# Nanobody interface swaps against a Leuconostoc YdhG-like domain-containing protein

Target, a YdhG-like domain-containing protein from Leuconostoc (possibly a single domain of it): MTPARNFEAYFDDHEIPAQHLAQMQLVRQYVHEIYPAITERVAYAMPGFYPVEGKKATETLLFIMAQKNWLGIYAMPTFNATYQEFLAAEGLQTGKGSIQVPYDYPADKLRQLIGKIILENLRHFDFQVPESVLPFA

Starting nanobody (VHH): QVQLQESGGGLVQPGGSLRLSCAASGDVSSLLYMGWYRQSPGKQRELVATILRSGRTAHVYSVKGRFTISRENAKNAWYLQMNSLKPEDTGVYYCHAMDRSKRNSWGQGTQVTVSS

A model of the two together, with the target as the first chain:
Amino acid sequence: MTPARNFEAYFDDHEIPAQHLAQMQLVRQYVHEIYPAITERVAYAMPGFYPVEGKKATETLLFIMAQKNWLGIYAMPTFNATYQEFLAAEGLQTGKGSIQVPYDYPADKLRQLIGKIILENLRHFDFQVPESVLPFA
Amino acid sequence: QVQLQESGGGLVQPGGSLRLSCAASGDVSSLLYMGWYRQSPGKQRELVATILRSGRTAHVYSVKGRFTISRENAKNAWYLQMNSLKPEDTGVYYCHAMDRSKRNSWGQGTQVTVSS
Repeated sequence: MTPARNFEAYFDDHEIPAQHLAQMQLVRQYVHEIYPAITERVAYAMPGFYPVEGKKATETLLFIMAQKNWLGIYAMPTFNATYQEFLAAEGLQTGKGSIQVPYDYPADKLRQLIGKIILENLRHFDFQVPESVLPFA
Repeated sequence: QVQLQESGGGLVQPGGSLRLSCAASGDVSSLLYMGWYRQSPGKQRELVATILRSGRTAHVYSVKGRFTISRENAKNAWYLQMNSLKPEDTGVYYCHAMDRSKRNSWGQGTQVTVSS
């Protein structure tokens, strides 16, 4: 089994149900609105979003992945540790750097979550925070 | 660079139907995917339906079974057939496209109002 080479190949995978695909495309659009300079790249068989081209595969702002029962977001261990109380208050199950987002999670809350992840991981990598990201501070 | 123009919005009673149209012009061969978003006052713009380059479609849960996105490649157009409309479907509907350079294109929006 060959991993998808790019976002289009990943999203054409027939094993992703159409309703799950809709939420992943919404995340994709929110990322591009919040951080217009974002670079899309598949790594570790997951759609990833990077602050610039040429980063190491591990230096992502976030990955998304389809799971059987939820949208998986890998937000990095540092984000999960910093926002532990926020994630708990939202009822989101988490691993070390992963977040399990229900496929019916409200779009407004999803946008806020994505914005917070981008902001904190830009700071983690010492990137300048664009004006479009600042509202999520 | 792609320019998008919506049409087909209007006022309709609950249970009614509308068909939105989006006409695309410019560098349409560069598009990766296209679709429809909507925005109610005070809320974020949210996806309604999308068509990938491959032709695969996806609809958000709240409109599944009632709305159908379709595409007519010969006319560089895509459509949103909206049936069984509800007051909560009220909002401004935007057609959307993403190109190979990851640039977004948005229409100006068309108002859909579902009210008695």

The site was mostly helical, spanning target residues Glu8 to Glu33, plus Glu40 on a strand and Tyr103 and Asp108 farther along. Both chains are numbered sequentially, without an antibody scheme. All structures and effects here are a model's predictions, plausible but experimentally unverified. Each mutant was built on and compared with the best design so far, called the working design.

## 1. Arg56Thr, Asn104Lys

This pair of swaps was predicted to be severely damaging. In the binder's CDR2, Arg56 had hydrogen-bonded to the backbone of target Phe11, Asp13 and Ile16, while Asn104 in CDR3 bonded to target Gln29. The mutant had no reliable placement, but threonine was probably too short to replace arginine.

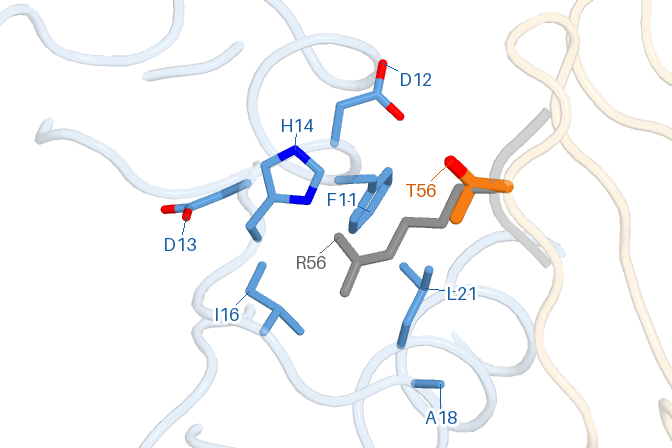
Arg56Thr overlaid on the earlier pose near target Phe11, Asp13 and Ile16, with the old side chain gray, the new orange and target residues blue. These views use one predicted model apiece and draw its polar contacts as dashes; some don't hold up in repeat predictions, and the text doesn't count them.

## 2. Leu32Phe, Ser54Ile, Lys102Asn, Asn104Gly

The mutant was far inferior by the score and could not be placed with confidence. Originally, CDR1's Leu32 rested on target Glu8, CDR2's Ser54 hydrogen-bonded to target Asp12, and CDR3's Lys102 formed a salt bridge with target Glu40. Giving up both polar links, plus the bond from binder Asn104, may have been too much.

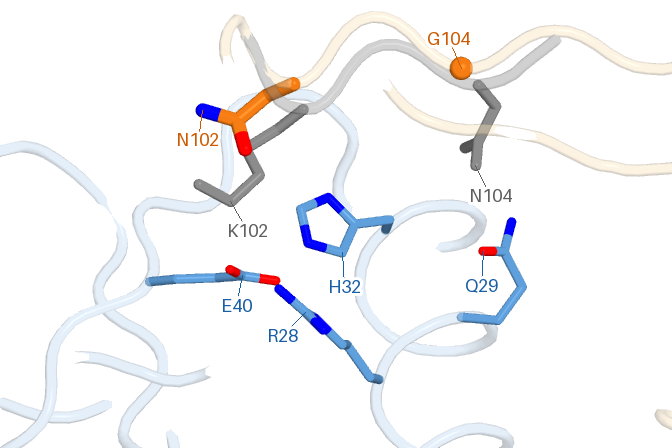
Lys102Asn and Asn104Gly overlaid on the earlier pose near target Gln29, His32 and Glu40.

## 3. Tyr33Thr, Ser54Tyr, Arg56Glu, Met98Leu

These swaps were predicted to impair binding greatly, and no dependable pose emerged. CDR1's Tyr33 had leaned on target Arg28, and CDR3's Met98 on target His32. Arg56Glu was one suspect, since glutamate cannot donate hydrogen bonds to backbone carbonyls and could repel the target's nearby aspartates.

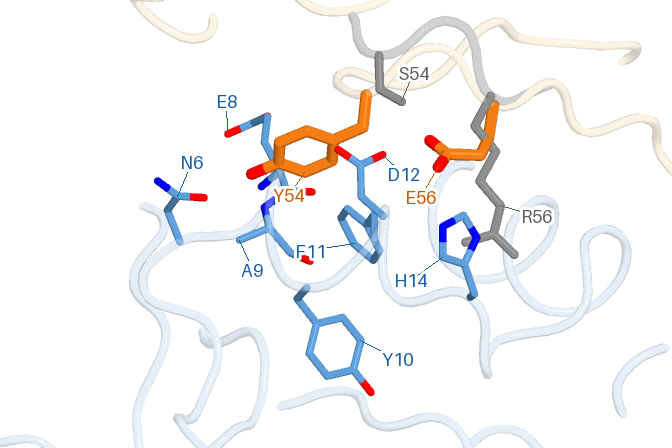
Arg56Glu and Ser54Tyr overlaid on the earlier pose near target Glu8, Phe11 and Asp12.

## 4. Tyr33Asp, Arg56Trp, His59Met, Asn104His

This mutant was predicted to bind much more weakly, with no credible pose. CDR2's His59 had only grazed target Gln19 and Ala22, so replacing the better-connected binder residues 33, 56 and 104 seemed the likelier cause.

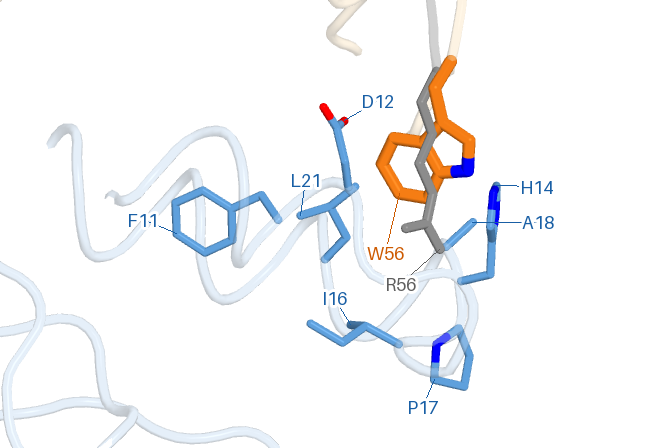
Arg56Trp overlaid on the earlier pose near target Phe11, Ile16 and Leu21.

## 5. Met98Phe

Alone, this swap was inferior by the score. The ring kept methionine's contact with target His32 and added target Arg28. Elsewhere, binder Tyr37 gained a hydrogen bond to target Gln29, but binder Gln44, Arg45 and His96 each lost one. The bulkier residue may have shifted how the nanobody sat.

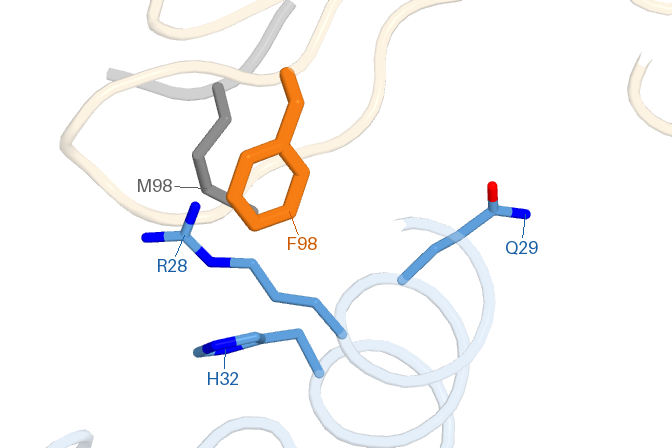
Met98Phe beside target Arg28, Gln29 and His32.

## 6. Arg56Trp

Tryptophan by itself was predicted to be highly damaging and left the binding pose unresolved. A rigid ring with one donor presumably could not reproduce arginine's hydrogen bonds to the target backbone. This swap could have accounted for mutant 4 on its own.

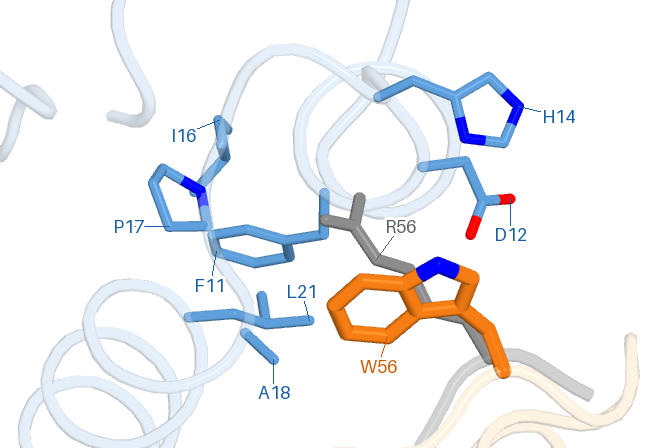
Arg56Trp overlaid on the earlier pose among target Phe11, Asp12, Ile16 and Leu21.

## 7. Tyr33Glu, Ala58Gln

The pair was far inferior by the score, and its placement was uncertain. CDR2's Ala58 had sat against target Leu21 and Ala22, where glutamine may not have fitted. Losing the binder's Tyr33 ring against target Arg28 could also have contributed.

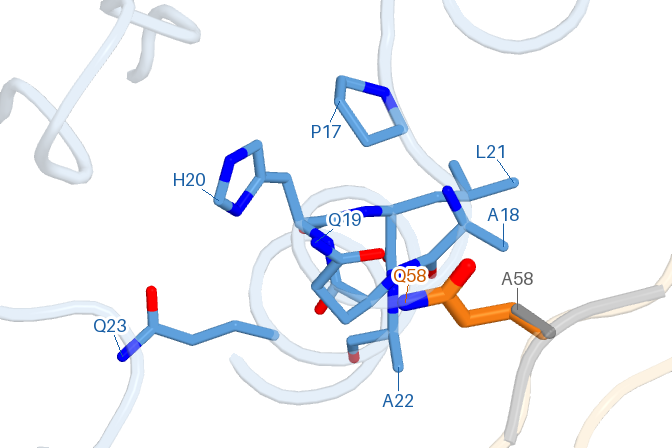
Ala58Gln overlaid on the earlier pose near target Ala18, Leu21 and Ala22.

## 8. Arg56Lys, Ala58Gly

Together these were predicted to improve binding, and the mutant became the working design. Binder Lys56 hydrogen-bonded to the backbone of target Phe11, Asp12 and His14, preserving arginine's role with partly different partners. Binder Gly58 only brushed the helix that alanine had packed against, while binder Tyr33 and Leu52 gained contact with target Gln25. The smaller residues may have let CDR2 settle better, though neither was tested alone.

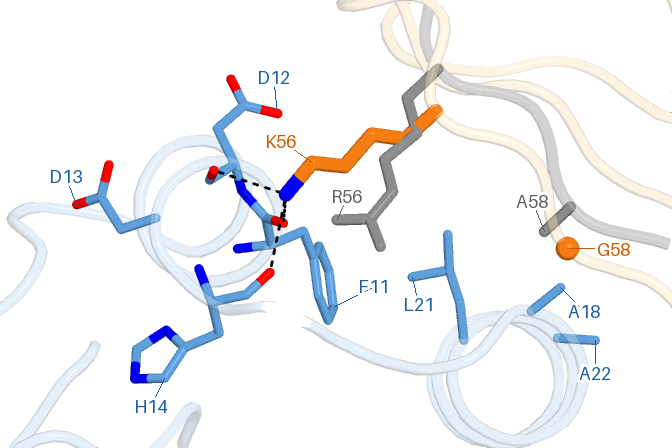
Arg56Lys and Ala58Gly with target Phe11, Asp12, His14, Leu21 and Ala22.

## 9. Leu32His, Lys102Ser

Binding was predicted to be much weaker. The new histidine still lay on target Glu8, but serine lost lysine's salt bridge to target Glu40 and most of its contact with target His32. That made Lys102Ser the likelier culprit.

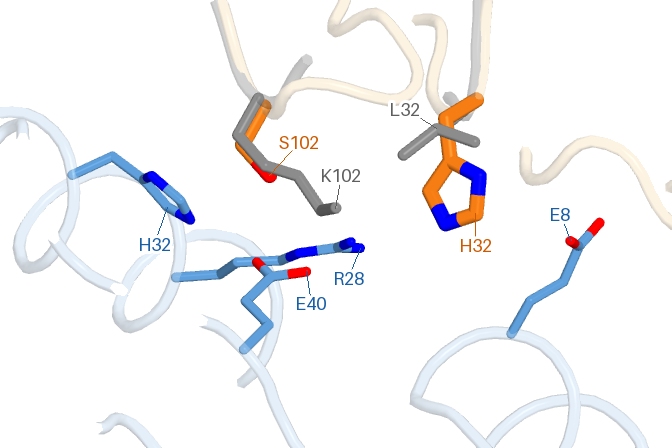
Lys102Ser and Leu32His with target Glu8, His32 and Glu40.

## 10. Thr57Phe, Lys102Arg

These swaps were predicted to be tolerated, with no real gain, so neither was kept. Arginine preserved the bridge to target Glu40 and the packing on target His32, along with the like-charge proximity to target Arg28. In CDR2, Phe57 packed against target Ala18, which threonine had hardly reached.

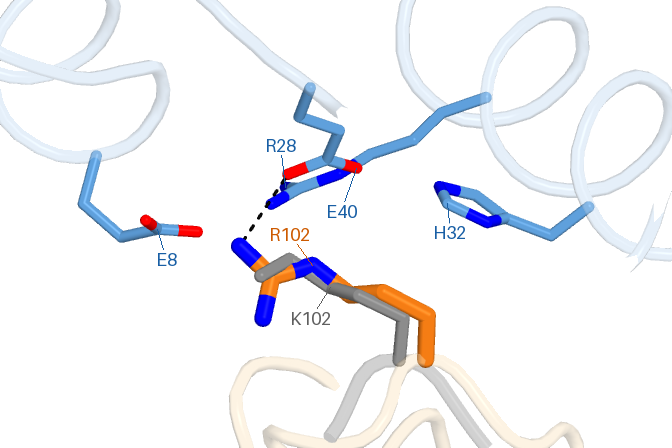
Lys102Arg with target Arg28, His32 and Glu40.

## 11. Leu52Phe

This CDR2 swap was predicted to impair binding severely. Leucine had nestled against target Phe11, Leu21 and Gln25, and phenylalanine kept only the first two. That loss hardly explained so large a drop, though a flat ring may have suited the patch less than a branched chain.

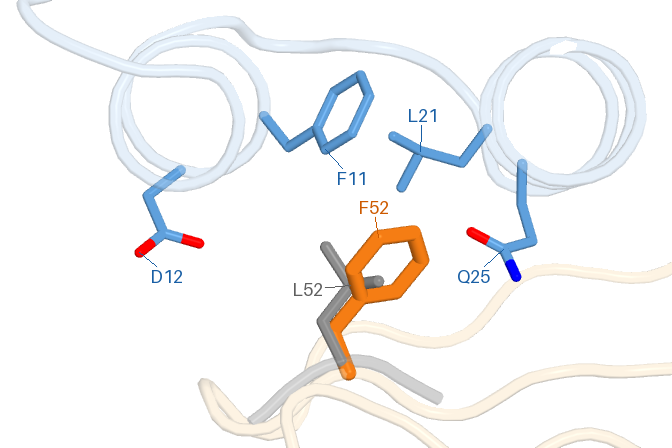
Leu52Phe against target Phe11, Leu21 and Gln25.

## 12. Asn104Gln

The longer amide was predicted to be advantageous and joined the working design. In this background, both side chains only skimmed target Gln29, His32 and Glu33, so local contacts did not explain the gain. Elsewhere, binder Arg45 regained a backbone hydrogen bond to target Tyr30, while binder Tyr37 lost its bond to target Gln29.

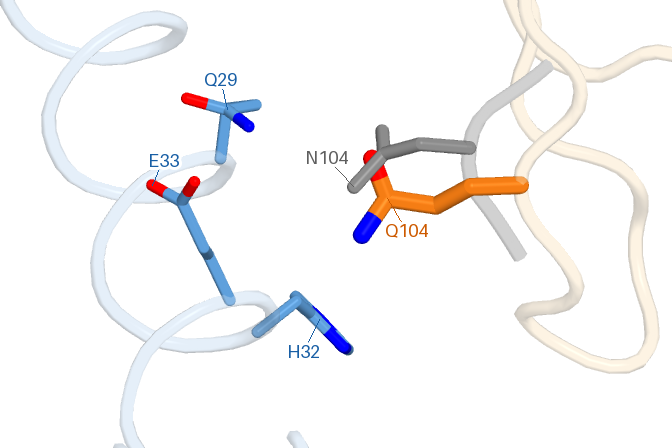
Asn104Gln beside target Gln29, His32 and Glu33.

## 13. Tyr33Ser, Ser54Gly, Thr57Ile, Met98Phe

This mutant was superior by the score, and all four swaps were carried forward. Binder Phe98 lay against target Arg28 and Gln29, whereas methionine had contacted target His32. Binder Ser33 gave up tyrosine's packing on target Gln25 and Arg28, Gly54 dropped the bond to target Asp12, and Ile57 remained peripheral. Since Met98Phe alone had fared worse, removing Tyr33 may have freed room for the new ring, but no mutant isolated that pairing.

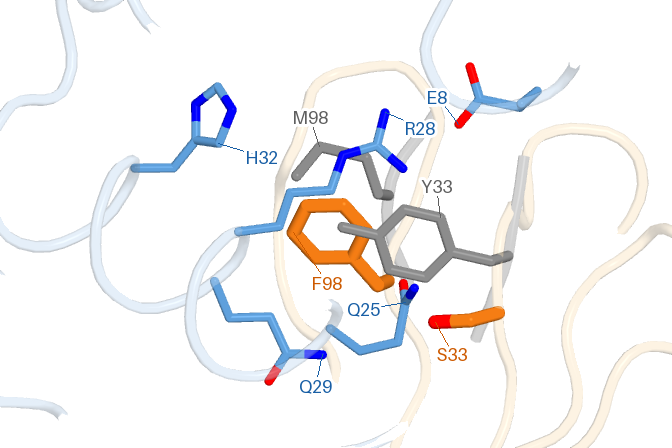
Met98Phe and Tyr33Ser with target Gln25, Arg28, Gln29 and His32.

## 14. Ile57Tyr, Gly58Val

The pair was predicted to be very damaging, and no trustworthy pose was found. Both old residues had made only glancing contact around target Ala18 and Leu21. An aromatic at binder position 57 had been tolerated in mutant 10, so crowding by valine was the more plausible cause.

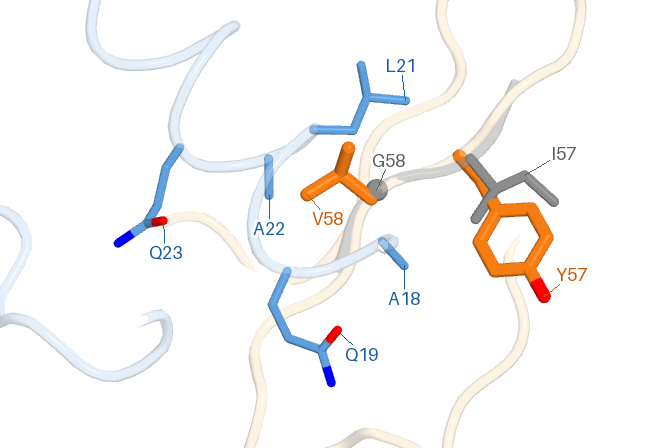
Gly58Val and Ile57Tyr overlaid on the earlier pose near target Ala18, Leu21 and Ala22.

## 15. Leu32Arg, Ser33Asp, Lys56Gln, Phe98Trp

The mutant was about level by the score, leaving the working design unchanged. Binder Asp33 gained a salt bridge to target Arg28, and Trp98 added contact with target His32. However, binder Arg32 lost leucine's contact with target Glu8, and Gln56 kept only the backbone bond to target Phe11. Gains and losses may have cancelled.

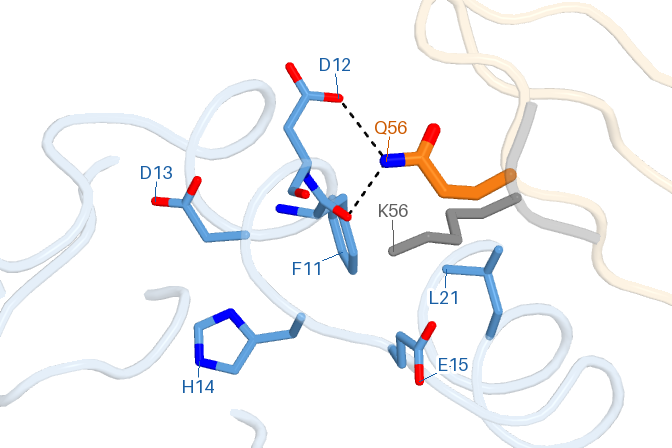
Lys56Gln near target Phe11, Asp12 and His14.

## 16. Leu52Pro, Gly54Ser, Lys56Leu, Ile57Val

This CDR2 mutant was predicted to bind far more weakly and had no convincing placement. Leucine's side chain could not make the hydrogen bonds of binder Lys56, and proline may have distorted the loop while giving up packing on target Phe11 and Leu21.

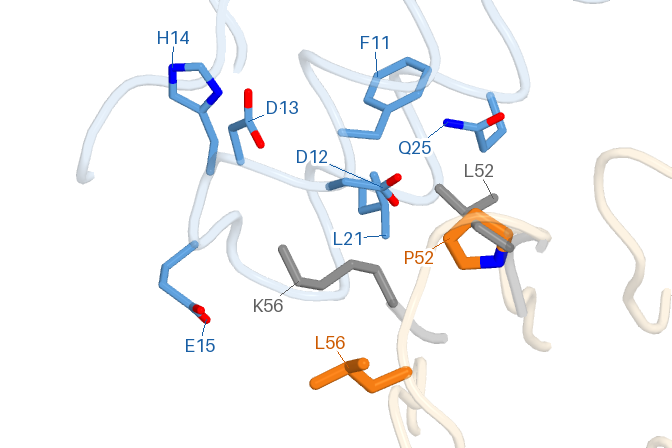
Lys56Leu and Leu52Pro overlaid on the earlier pose near target Phe11, His14 and Leu21.

## 17. Leu52Tyr, Lys56Phe, Phe98Trp, Gln104Leu

The combination was greatly inferior by the score, with its pose undetermined. Aromatics at binder positions 52 and 56 echoed the costly single swaps in mutants 11 and 6. Leucine also could not keep the hydrogen bond that binder Gln104 had by then formed with target Glu33.

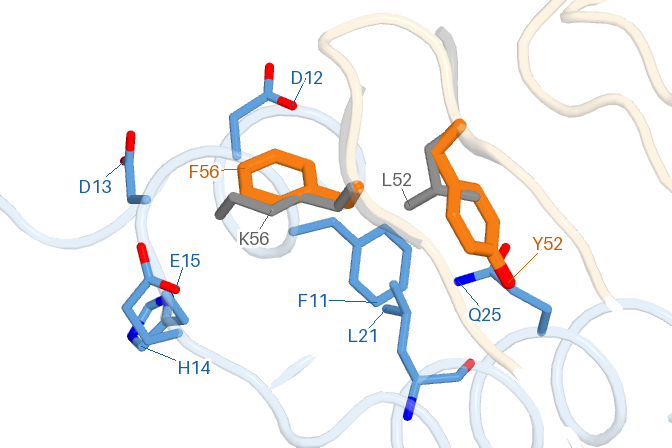
Lys56Phe and Leu52Tyr overlaid on the earlier pose near target Phe11, Leu21 and Gln25.

## The resulting design and what the target favors

The best design was mutant 13: QVQLQESGGGLVQPGGSLRLSCAASGDVSSLLSMGWYRQSPGKQRELVATILRGGKIGHVYSVKGRFTISRENAKNAWYLQMNSLKPEDTGVYYCHAFDRSKRQSWGQGTQVTVSS

It carried Tyr33Ser, Ser54Gly, Arg56Lys, Thr57Ile, Ala58Gly, Met98Phe and Asn104Gln. It was far superior to the start by the score, with a confidently predicted interface.

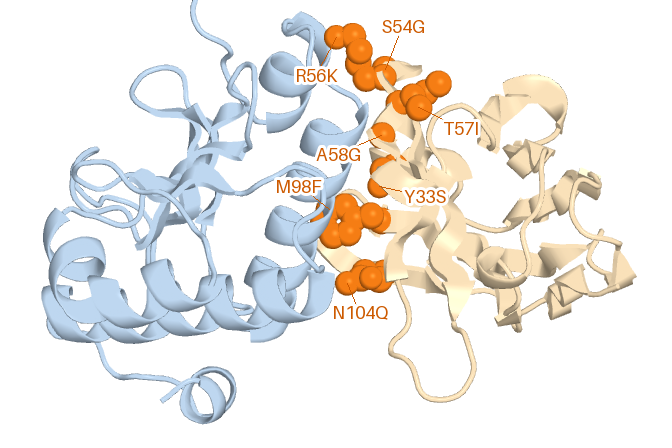
The final complex, with the target pale blue, the binder pale orange and side chains that differ from the start as orange spheres.

The predictions favor a long, flexible hydrogen-bond donor at binder position 56, such as lysine, facing the target backbone around Phe11 to His14. They favor leucine at binder 52 against target Phe11, Leu21 and Gln25, and glycine or alanine at binder 58. In CDR3, they favor lysine or arginine at 102 for target Glu40, glutamine at 104 beside target Gln29 and Glu33, and an aromatic at 98 over target Arg28, apparently when binder 33 is small. Framework Tyr37 and Leu47, never varied, added packing around target Leu26.

The clearest things to avoid are phenylalanine at binder 52 and tryptophan at 56, each predicted to be very damaging alone. Bulk at binder 58, loss of the positive charge at 102, and short, acidic or hydrophobic residues at 56 also look unfavorable, though that evidence came from combined swaps.